# Minibinder variants against a YolD-like family protein

The target is a YolD-like family protein from Bacillaceae.

Target sequence: EWNRIIFEAMEFASYLSIQYIHNYRLYHIIGRVHYYDQLNKTLRFKEKDSGKIHYIHVSSIKDIKTAPSSP

Starting minibinder: MSPKQKFERRLSFYQAQAAEYQRLLDSGRFSEKDVNAAEDQLRAINFMLSKLPSKPFSPKEKKELKNVLLKLKAIVEDVLRLAEALAQ

Backbone model:
């Protein structure tokens, strides 16, 4: 289910909202998946406004959903 | 959504994106945000082109989608090329 959401977002360059845990904290970021390394189960995720690249392991993800379109 | 509606949604989306990037290209003025978006769009176009052969669309529908994706790609590449030239 999440793989389908990720790949469709990559096809449309659409934004995703991802909630994930890192260092015992819950993070919530909006951005685009640049690359999905399925072997290492890692997303290269570019945050919308900052442009910062996050490397998010799929096992740390609590939720993924489509985000509203950019204003 | 029917298979025909899924095809029409994708075609409409890419046609709209091509028009938007053409207007951006014609303006000749790009913010850093515009360039970053164009780069992301190019990645998405290339990914979709790689997946298109396996999509459950008819051969005619695949040809139409490929044509619009290639048109969009050319426009987005022109935006990035011009942006690079202006940065120098």
């Amino acid at each position: 289910e999440w793989n389908r959401i990720i790949f469709e977002a990559m096809e449309f360059a659409s934004y995703l909202s991802i909630q994930y845990i890192h260092n015992y904290r819950l993070y919530h970021i909006i951005g685009r998946v640049h690359y999905y390394d399925q072997l290492n189960k890692t997303l290269r995720f570019k945050e919308k406004d900052s442009g910062k690249i996050h490397y998010i392991h799929v096992s740390s993800i609590k939720d993924i959903k489509t985000a509203p379109s950019s204003p | 959504m029917s298979p025909k509606q899924k095809f029409e949604r994708r075609l409409s989306f890419y046609q709209a994106q091509a028009a938007e990037y053409q207007r951006l290209l014609d303006s000749g003025r790009f913010s850093e945000k515009d360039v970053n978006a164009a780069e992301d769009q190019l990645r998405a176009i290339n990914f979709m082109l790689s997946k298109l052969p396996s999509k459950p669309f008819s051969p005619k529908e695949k040809k139409e989608l490929k044509n619009v994706l290639l048109k969009l790609k050319a426009i987005v590449e022109d935006v990035l090329r011009l942006a690079e030239a202006l940065a120098q």

Every structure and binding outcome here is a computational prediction, and none comes from an assay.

## Step 1

After Y to F at position 14 and K to F at position 55, the binder is predicted to lose affinity relative to the start. Its loop residue K55 forms a salt bridge with target E11, which phenylalanine cannot do, while Y14 only grazes target E11 and F12. The lost charge is a plausible cause, but the variant cannot be placed reliably. The start remains the working design.

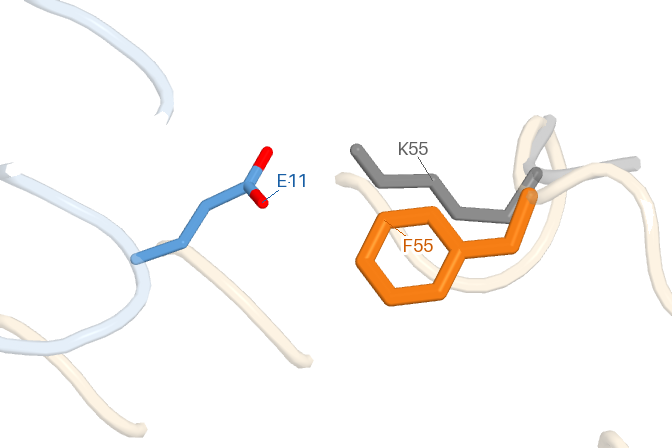
K to F at position 55 near target E11, overlaid on the earlier pose, with the old side chain gray, the new one orange and the target residue blue. The close-ups each come from a single predicted structure, whose polar contacts are dashed; the discussion ignores those that don't recur across predictions.

## Step 2

For the mutation A to N at position 37, predicted binding is greatly improved. The alanine, on the binder's second helix, has no stable partner, whereas asparagine hydrogen-bonds to target Y15 and R32. Its amide apparently reaches polar groups that a methyl cannot engage. N37 enters the working design.

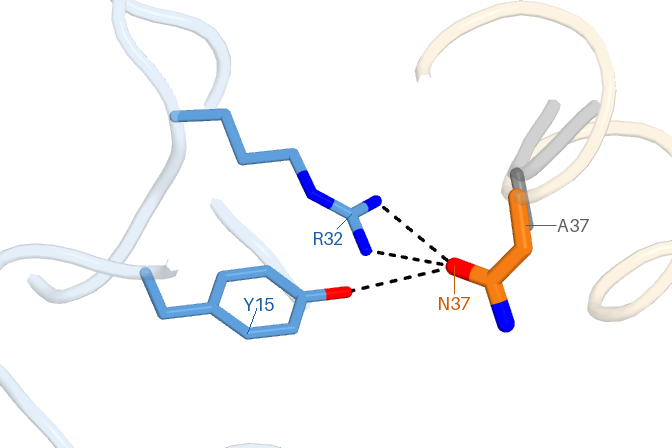
A to N at position 37, with target Y15 and R32.

## Step 3

With R to K at position 9 and R to Y at position 10, the computed binding outlook is neutral. Both first-helix positions still rest against target F12. Lysine drops the salt bridge to target E8, while tyrosine exchanges the one to target E11 for a hydrogen bond and packing. Binder Y14 also settles against F12, so added packing may offset the lost charge pairs. Neither mutation is kept.

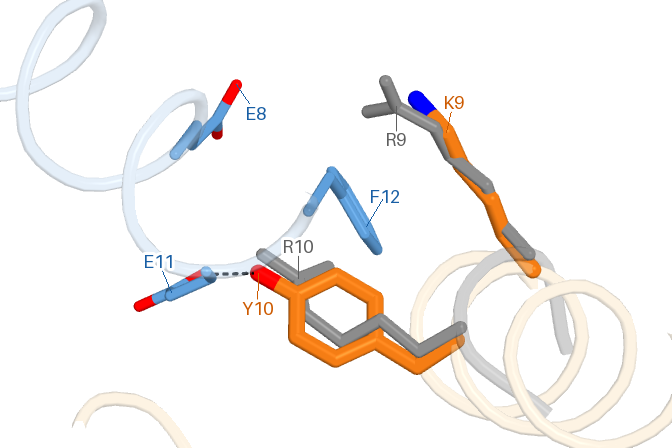
R to Y at position 10 and R to K at position 9, with target E8, E11 and F12.

## Step 4

After A to G at position 44, the binder is expected to show a large loss in affinity. The alanine's methyl, on the second helix, sits against target A13, and the variant has no dependable binding mode. Glycine probably costs both that close fit and some helix stability. A44 stays.

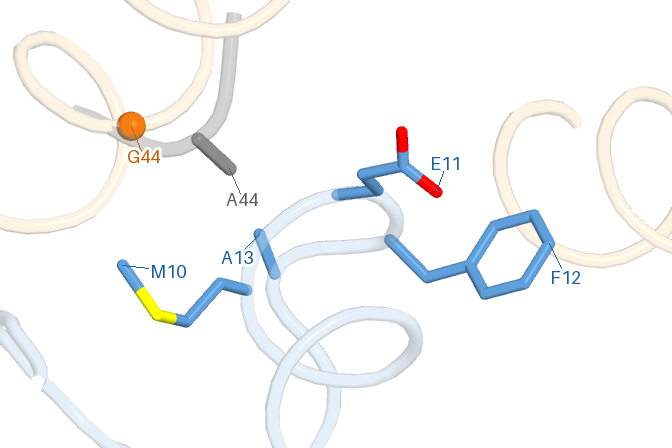
A to G at position 44, with target M10, E11, F12 and A13.

## Step 5

For K to R at position 51 and D to S at position 78, the prediction is improved binding. Unlike the lysine, R51 on the second helix engages the target, lying against F7 and forming a salt bridge with E11. Binder position 78, on the third helix, makes no lasting contact either way. Arginine is therefore the likelier contributor, though it is not tested alone. Both mutations carry forward.

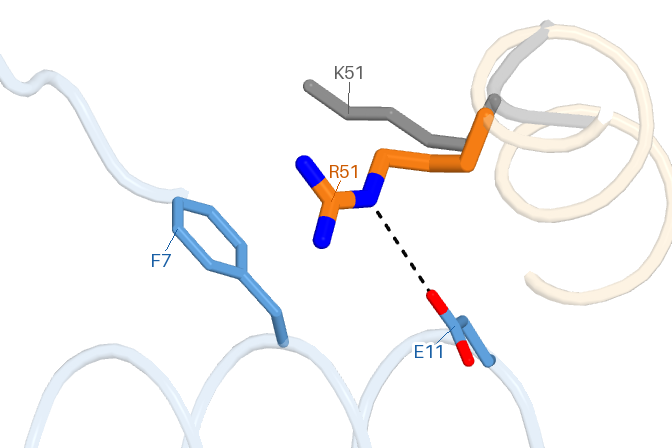
K to R at position 51, with target F7 and E11.

## Step 6

With Y to W at position 14, D to K at position 40 and R to M at position 51, the modelled outlook is strongly negative. Binder D40 pairs with target R32 and K46 and hydrogen-bonds to H34, so lysine would bring positive charge into a basic patch. Methionine cannot keep R51's salt bridge to target E11, and Y14's hydrogen bond to the E11 backbone is also at risk. No reliable complex is available to separate these explanations, and the working design stands.

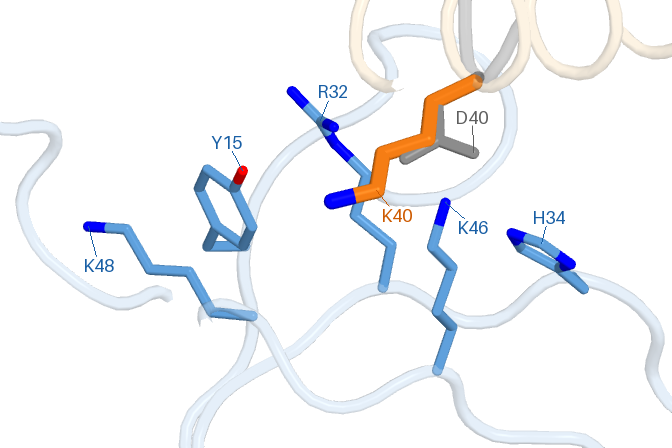
D to K at position 40, overlaid on the earlier pose, with target Y15, R32, H34, K46 and K48.

## Step 7

After A to Y at position 44 and M to N at position 48, predicted affinity falls below that of the working design. Tyrosine reaches beyond target A13 to M10, R32 and V33, hydrogen-bonding to the V33 backbone. Asparagine retains methionine's packing against target E11 and bonds to its backbone. However, binder Y14 loses its own bond to that backbone, while N37's hydrogen bond and D40's packing with target R32 disappear. The new side chains seem to displace useful interactions, and both are dropped.

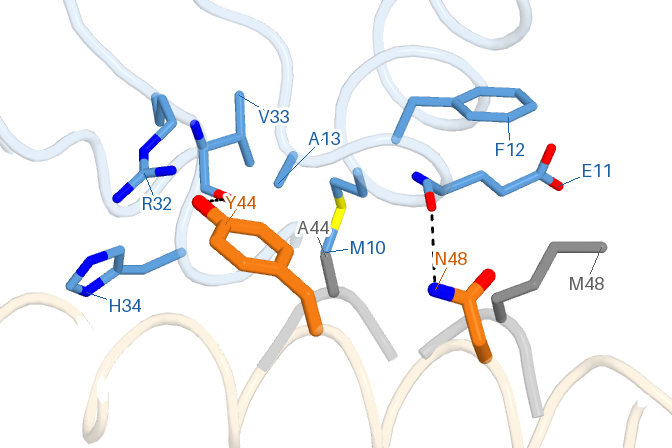
A to Y at position 44 and M to N at position 48, with target M10 through A13 and R32 through H34.

## Step 8

For F to Y at position 13, A to M at position 44 and R to M at position 51, computed binding is much weaker. In the working design, these positions meet target F12, A13, and F7 with E11, respectively. Crowding at 44 and the missing charge at 51 could both matter, but the variant's placement is too uncertain to tell. It is set aside.

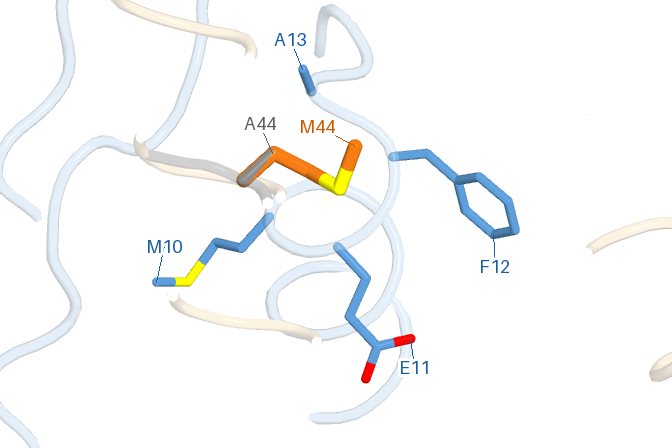
A to M at position 44, overlaid on the earlier pose, with target M10 through A13.

## Step 9

With R to Y at position 10, A to G at position 44 and F to V at position 47, the predicted outlook is sharply negative. Binder F47 spans target F7, M10 and E11, but valine keeps only M10, and glycine gives up target A13. The binder shifts, taking position 10 from target E11 and F12 to hydrogen bonds with Y35 and D37, and losing salt bridges to target E8 and K46. Trimming the second helix plausibly unseats it. Nothing is kept.

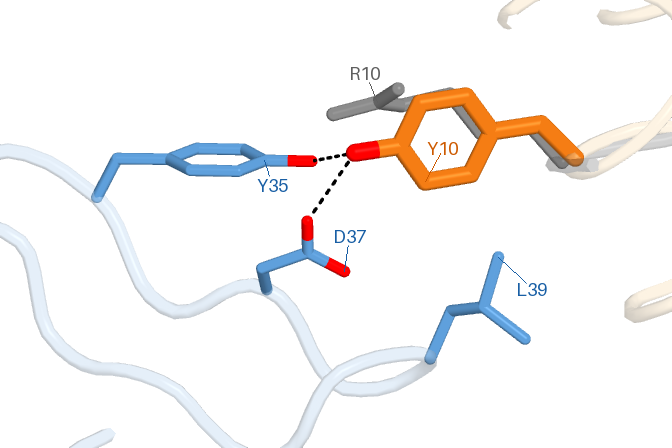
R to Y at position 10, with the old binder overlaid on the new pose near target Y35, D37 and L39.

## Step 10

After D to N at position 26, A to G at position 44 and F to V at position 47, the binder is predicted to lose much of its affinity. D26, on its first helix, has no regular target partner, and no convincing complex emerges for the variant. Suspicion falls on the two truncations shared with step 9, which remove nonpolar surface from the interface. The working design is unchanged.

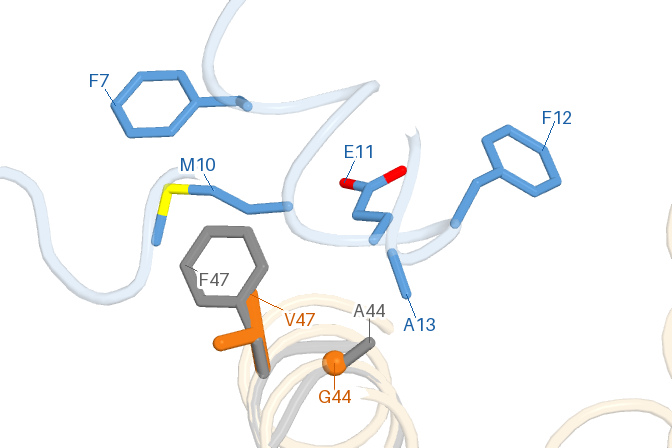
F to V at position 47 and A to G at position 44, overlaid on the earlier pose, with target F7 and M10 through A13.

## Step 11

For K to E at position 6 and Q to K at position 17, modelled binding improves. Neither original first-helix residue holds the target, nor does K17, and E6 actually puts a negative charge near target E8. Binder Y14 gains packing against target F12, which may help, but the mutated residues' own contacts do not explain the result. Both join the working design.

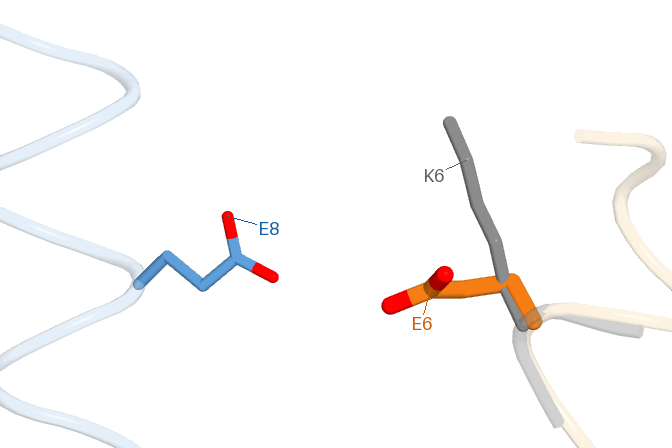
K to E at position 6, with target E8.

## Step 12

With R to Y at position 10, E to P at position 32 and Q to M at position 41, the computed outlook is positive. Tyrosine replaces the salt bridge to target E11 with a hydrogen bond and packing, and stays against target F12. On the second helix, position 32 remains unengaged, and M41 merely brushes target F12 and A13. Target K46 swaps its salt bridge with binder D40 for a hydrogen bond with N36. No single mutation can be credited, and all three carry forward.

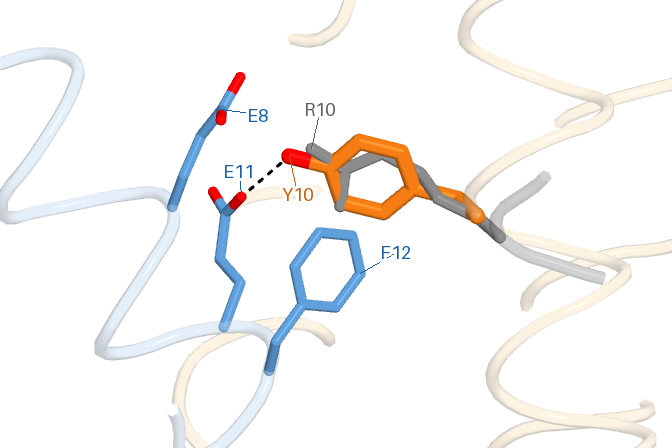
R to Y at position 10, with target E8, E11 and F12.

## Step 13

After K to F at position 17, expected affinity drops steeply. Binder K17 has no persistent target contact and the variant cannot be docked with confidence, so contacts offer no explanation. A bulky ring might disturb neighboring first-helix residues that gather around target F12. K17 stays.

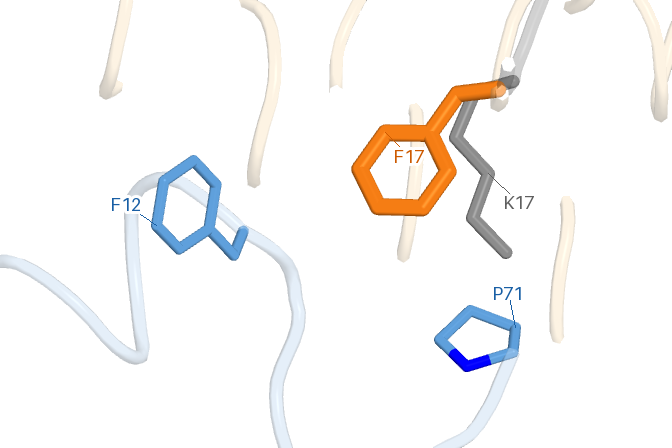
K to F at position 17, overlaid on the earlier pose, with target F12 and P71.

## Step 14

For E to Y at position 20 and R to N at position 51, predicted binding is about unchanged. Asparagine gives up target F7 and holds E11 by a hydrogen bond in place of a salt bridge, and binder R43 loses its hydrogen bond to target H34. In return, the previously unengaged position 20 meets target P71, and binder A44 packs against target E11. These changes may cancel, and neither mutation is adopted.

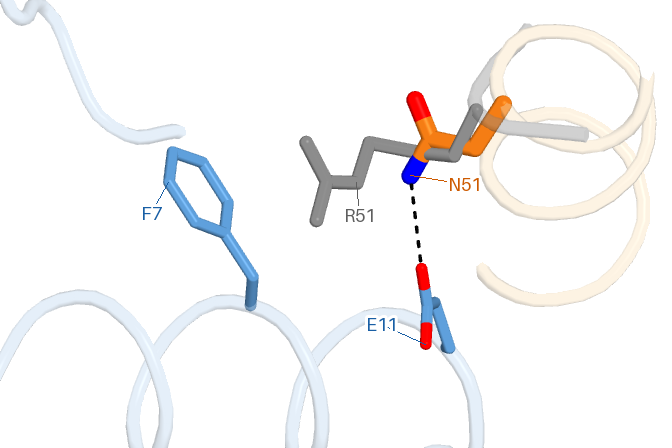
R to N at position 51, with target F7 and E11.

## Step 15

With A to G at position 44 and F to V at position 47, the modelled outlook is negative. Glycine loses target A13 and only skims M10 and E11, while valine retains target M10 but misses F7 and E11. Binder Y14 also comes off target F12. The smaller residues probably leave the interface underpacked, so the working design keeps A44 and F47.

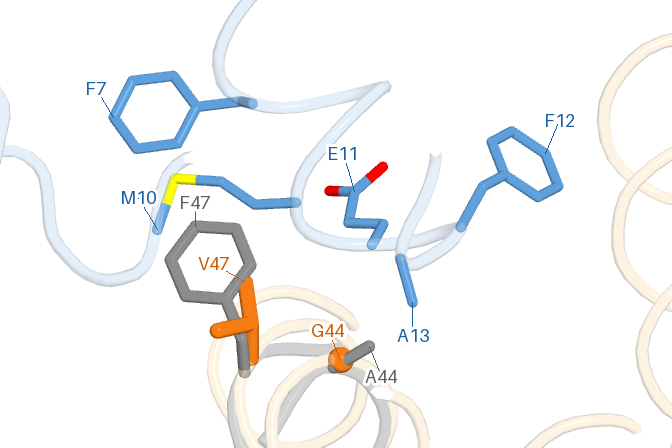
F to V at position 47 and A to G at position 44, with target F7 and M10 through A13.

## Step 16

After R to K at position 9, N to D at position 37 and S to E at position 50, the binder shows a computed loss in affinity. Lysine again keeps target F12 but loses the E8 salt bridge, and binder Y14 loses its packing against F12. D37 turns the hydrogen bond with target R32 into a salt bridge, apparently without making up the difference. Position 50 finds no stable partner either way. The variant is dropped.

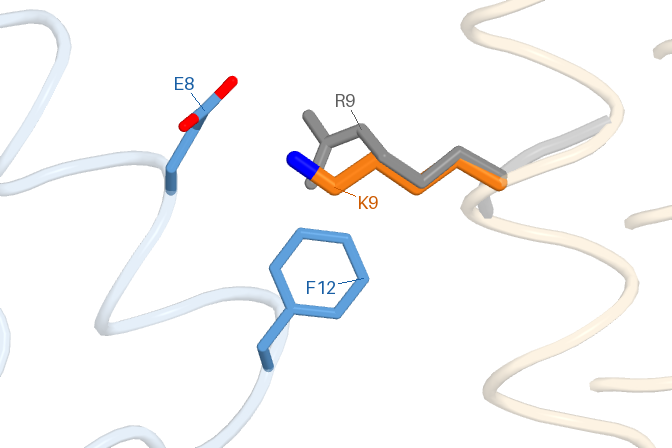
R to K at position 9, with target E8 and F12.

## Step 17

For F to L at position 13 and D to G at position 40, the prediction is far weaker binding. Leucine still contacts target F12, but glycine forfeits the packing and salt bridge with target R32 and the hydrogen bond to H34. Binder R9 also leaves F12, although A44 picks up target E11 and F12. Losing the aspartate is the likelier cause, but the pair does not isolate it. Neither mutation is kept.

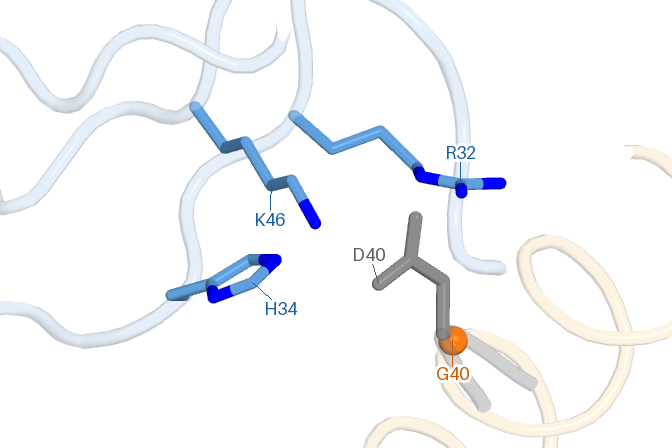
D to G at position 40, with target R32, H34 and K46.

## Step 18

With A to G at position 44 alone, the predicted outlook is strongly negative. Packing against target A13 gives way to glancing contact with M10 and E11, and the binder shifts. Its Y14 leaves target F12, and R43 loses its hydrogen bond to target H34. Together with step 4, this suggests that the methyl helps seat the helix, though the contacts leave unclear why step 15 suffers less. The working design stands.

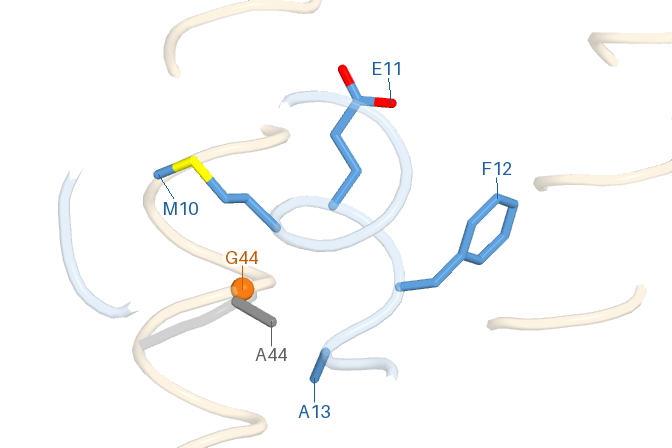
A to G at position 44, with target M10, E11, F12 and A13.

## The final design

The best design is the one from step 12, which has a confidently modelled interface and far better predicted binding than the start. It carries K to E at position 6, R to Y at 10, Q to K at 17, E to P at 32, A to N at 37, Q to M at 41, K to R at 51 and D to S at 78.

Final sequence: MSPKQEFERYLSFYQAKAAEYQRLLDSGRFSPKDVNNAEDMLRAINFMLSRLPSKPFSPKEKKELKNVLLKLKAIVESVLRLAEALAQ

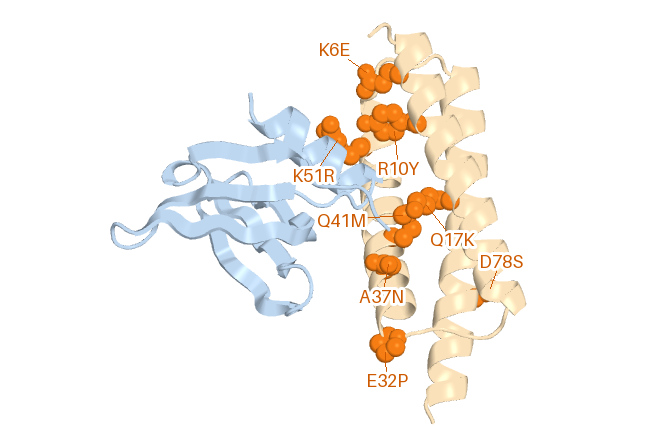
The whole final complex, with the target pale blue, the binder pale orange and side chains that differ from the start as orange spheres.

## What this target wants from a binder

The predictions favor a closely seated second helix, with alanine at 44 against target A13 and a large aromatic at 47 across target F7, M10 and E11. Toward target R32 and H34, they favor polar partners: asparagine at 37 and aspartate at 40. Positions 37 and 44 have support from single mutations, while the other contact preferences are inferred from combinations.

On the first helix, the favored arrangement gathers R9, Y10, F13 and Y14 around target F12, with arginine at 9 also reaching target E8, which lysine does not. Target E11 takes packing from binder M48, hydrogen bonds from Y10 and Y14, and positive charge from R51 and K55, although asparagine at 51 is tolerated in one pairing.

The predictions most clearly disfavor glycine at 44 and phenylalanine at 17. They also argue against combinations that put bulk at 44, shrink 47, remove or reverse the charge at 40, or take it away at 55. Extra contacts do not guarantee better predicted binding, especially when existing ones are lost to make them.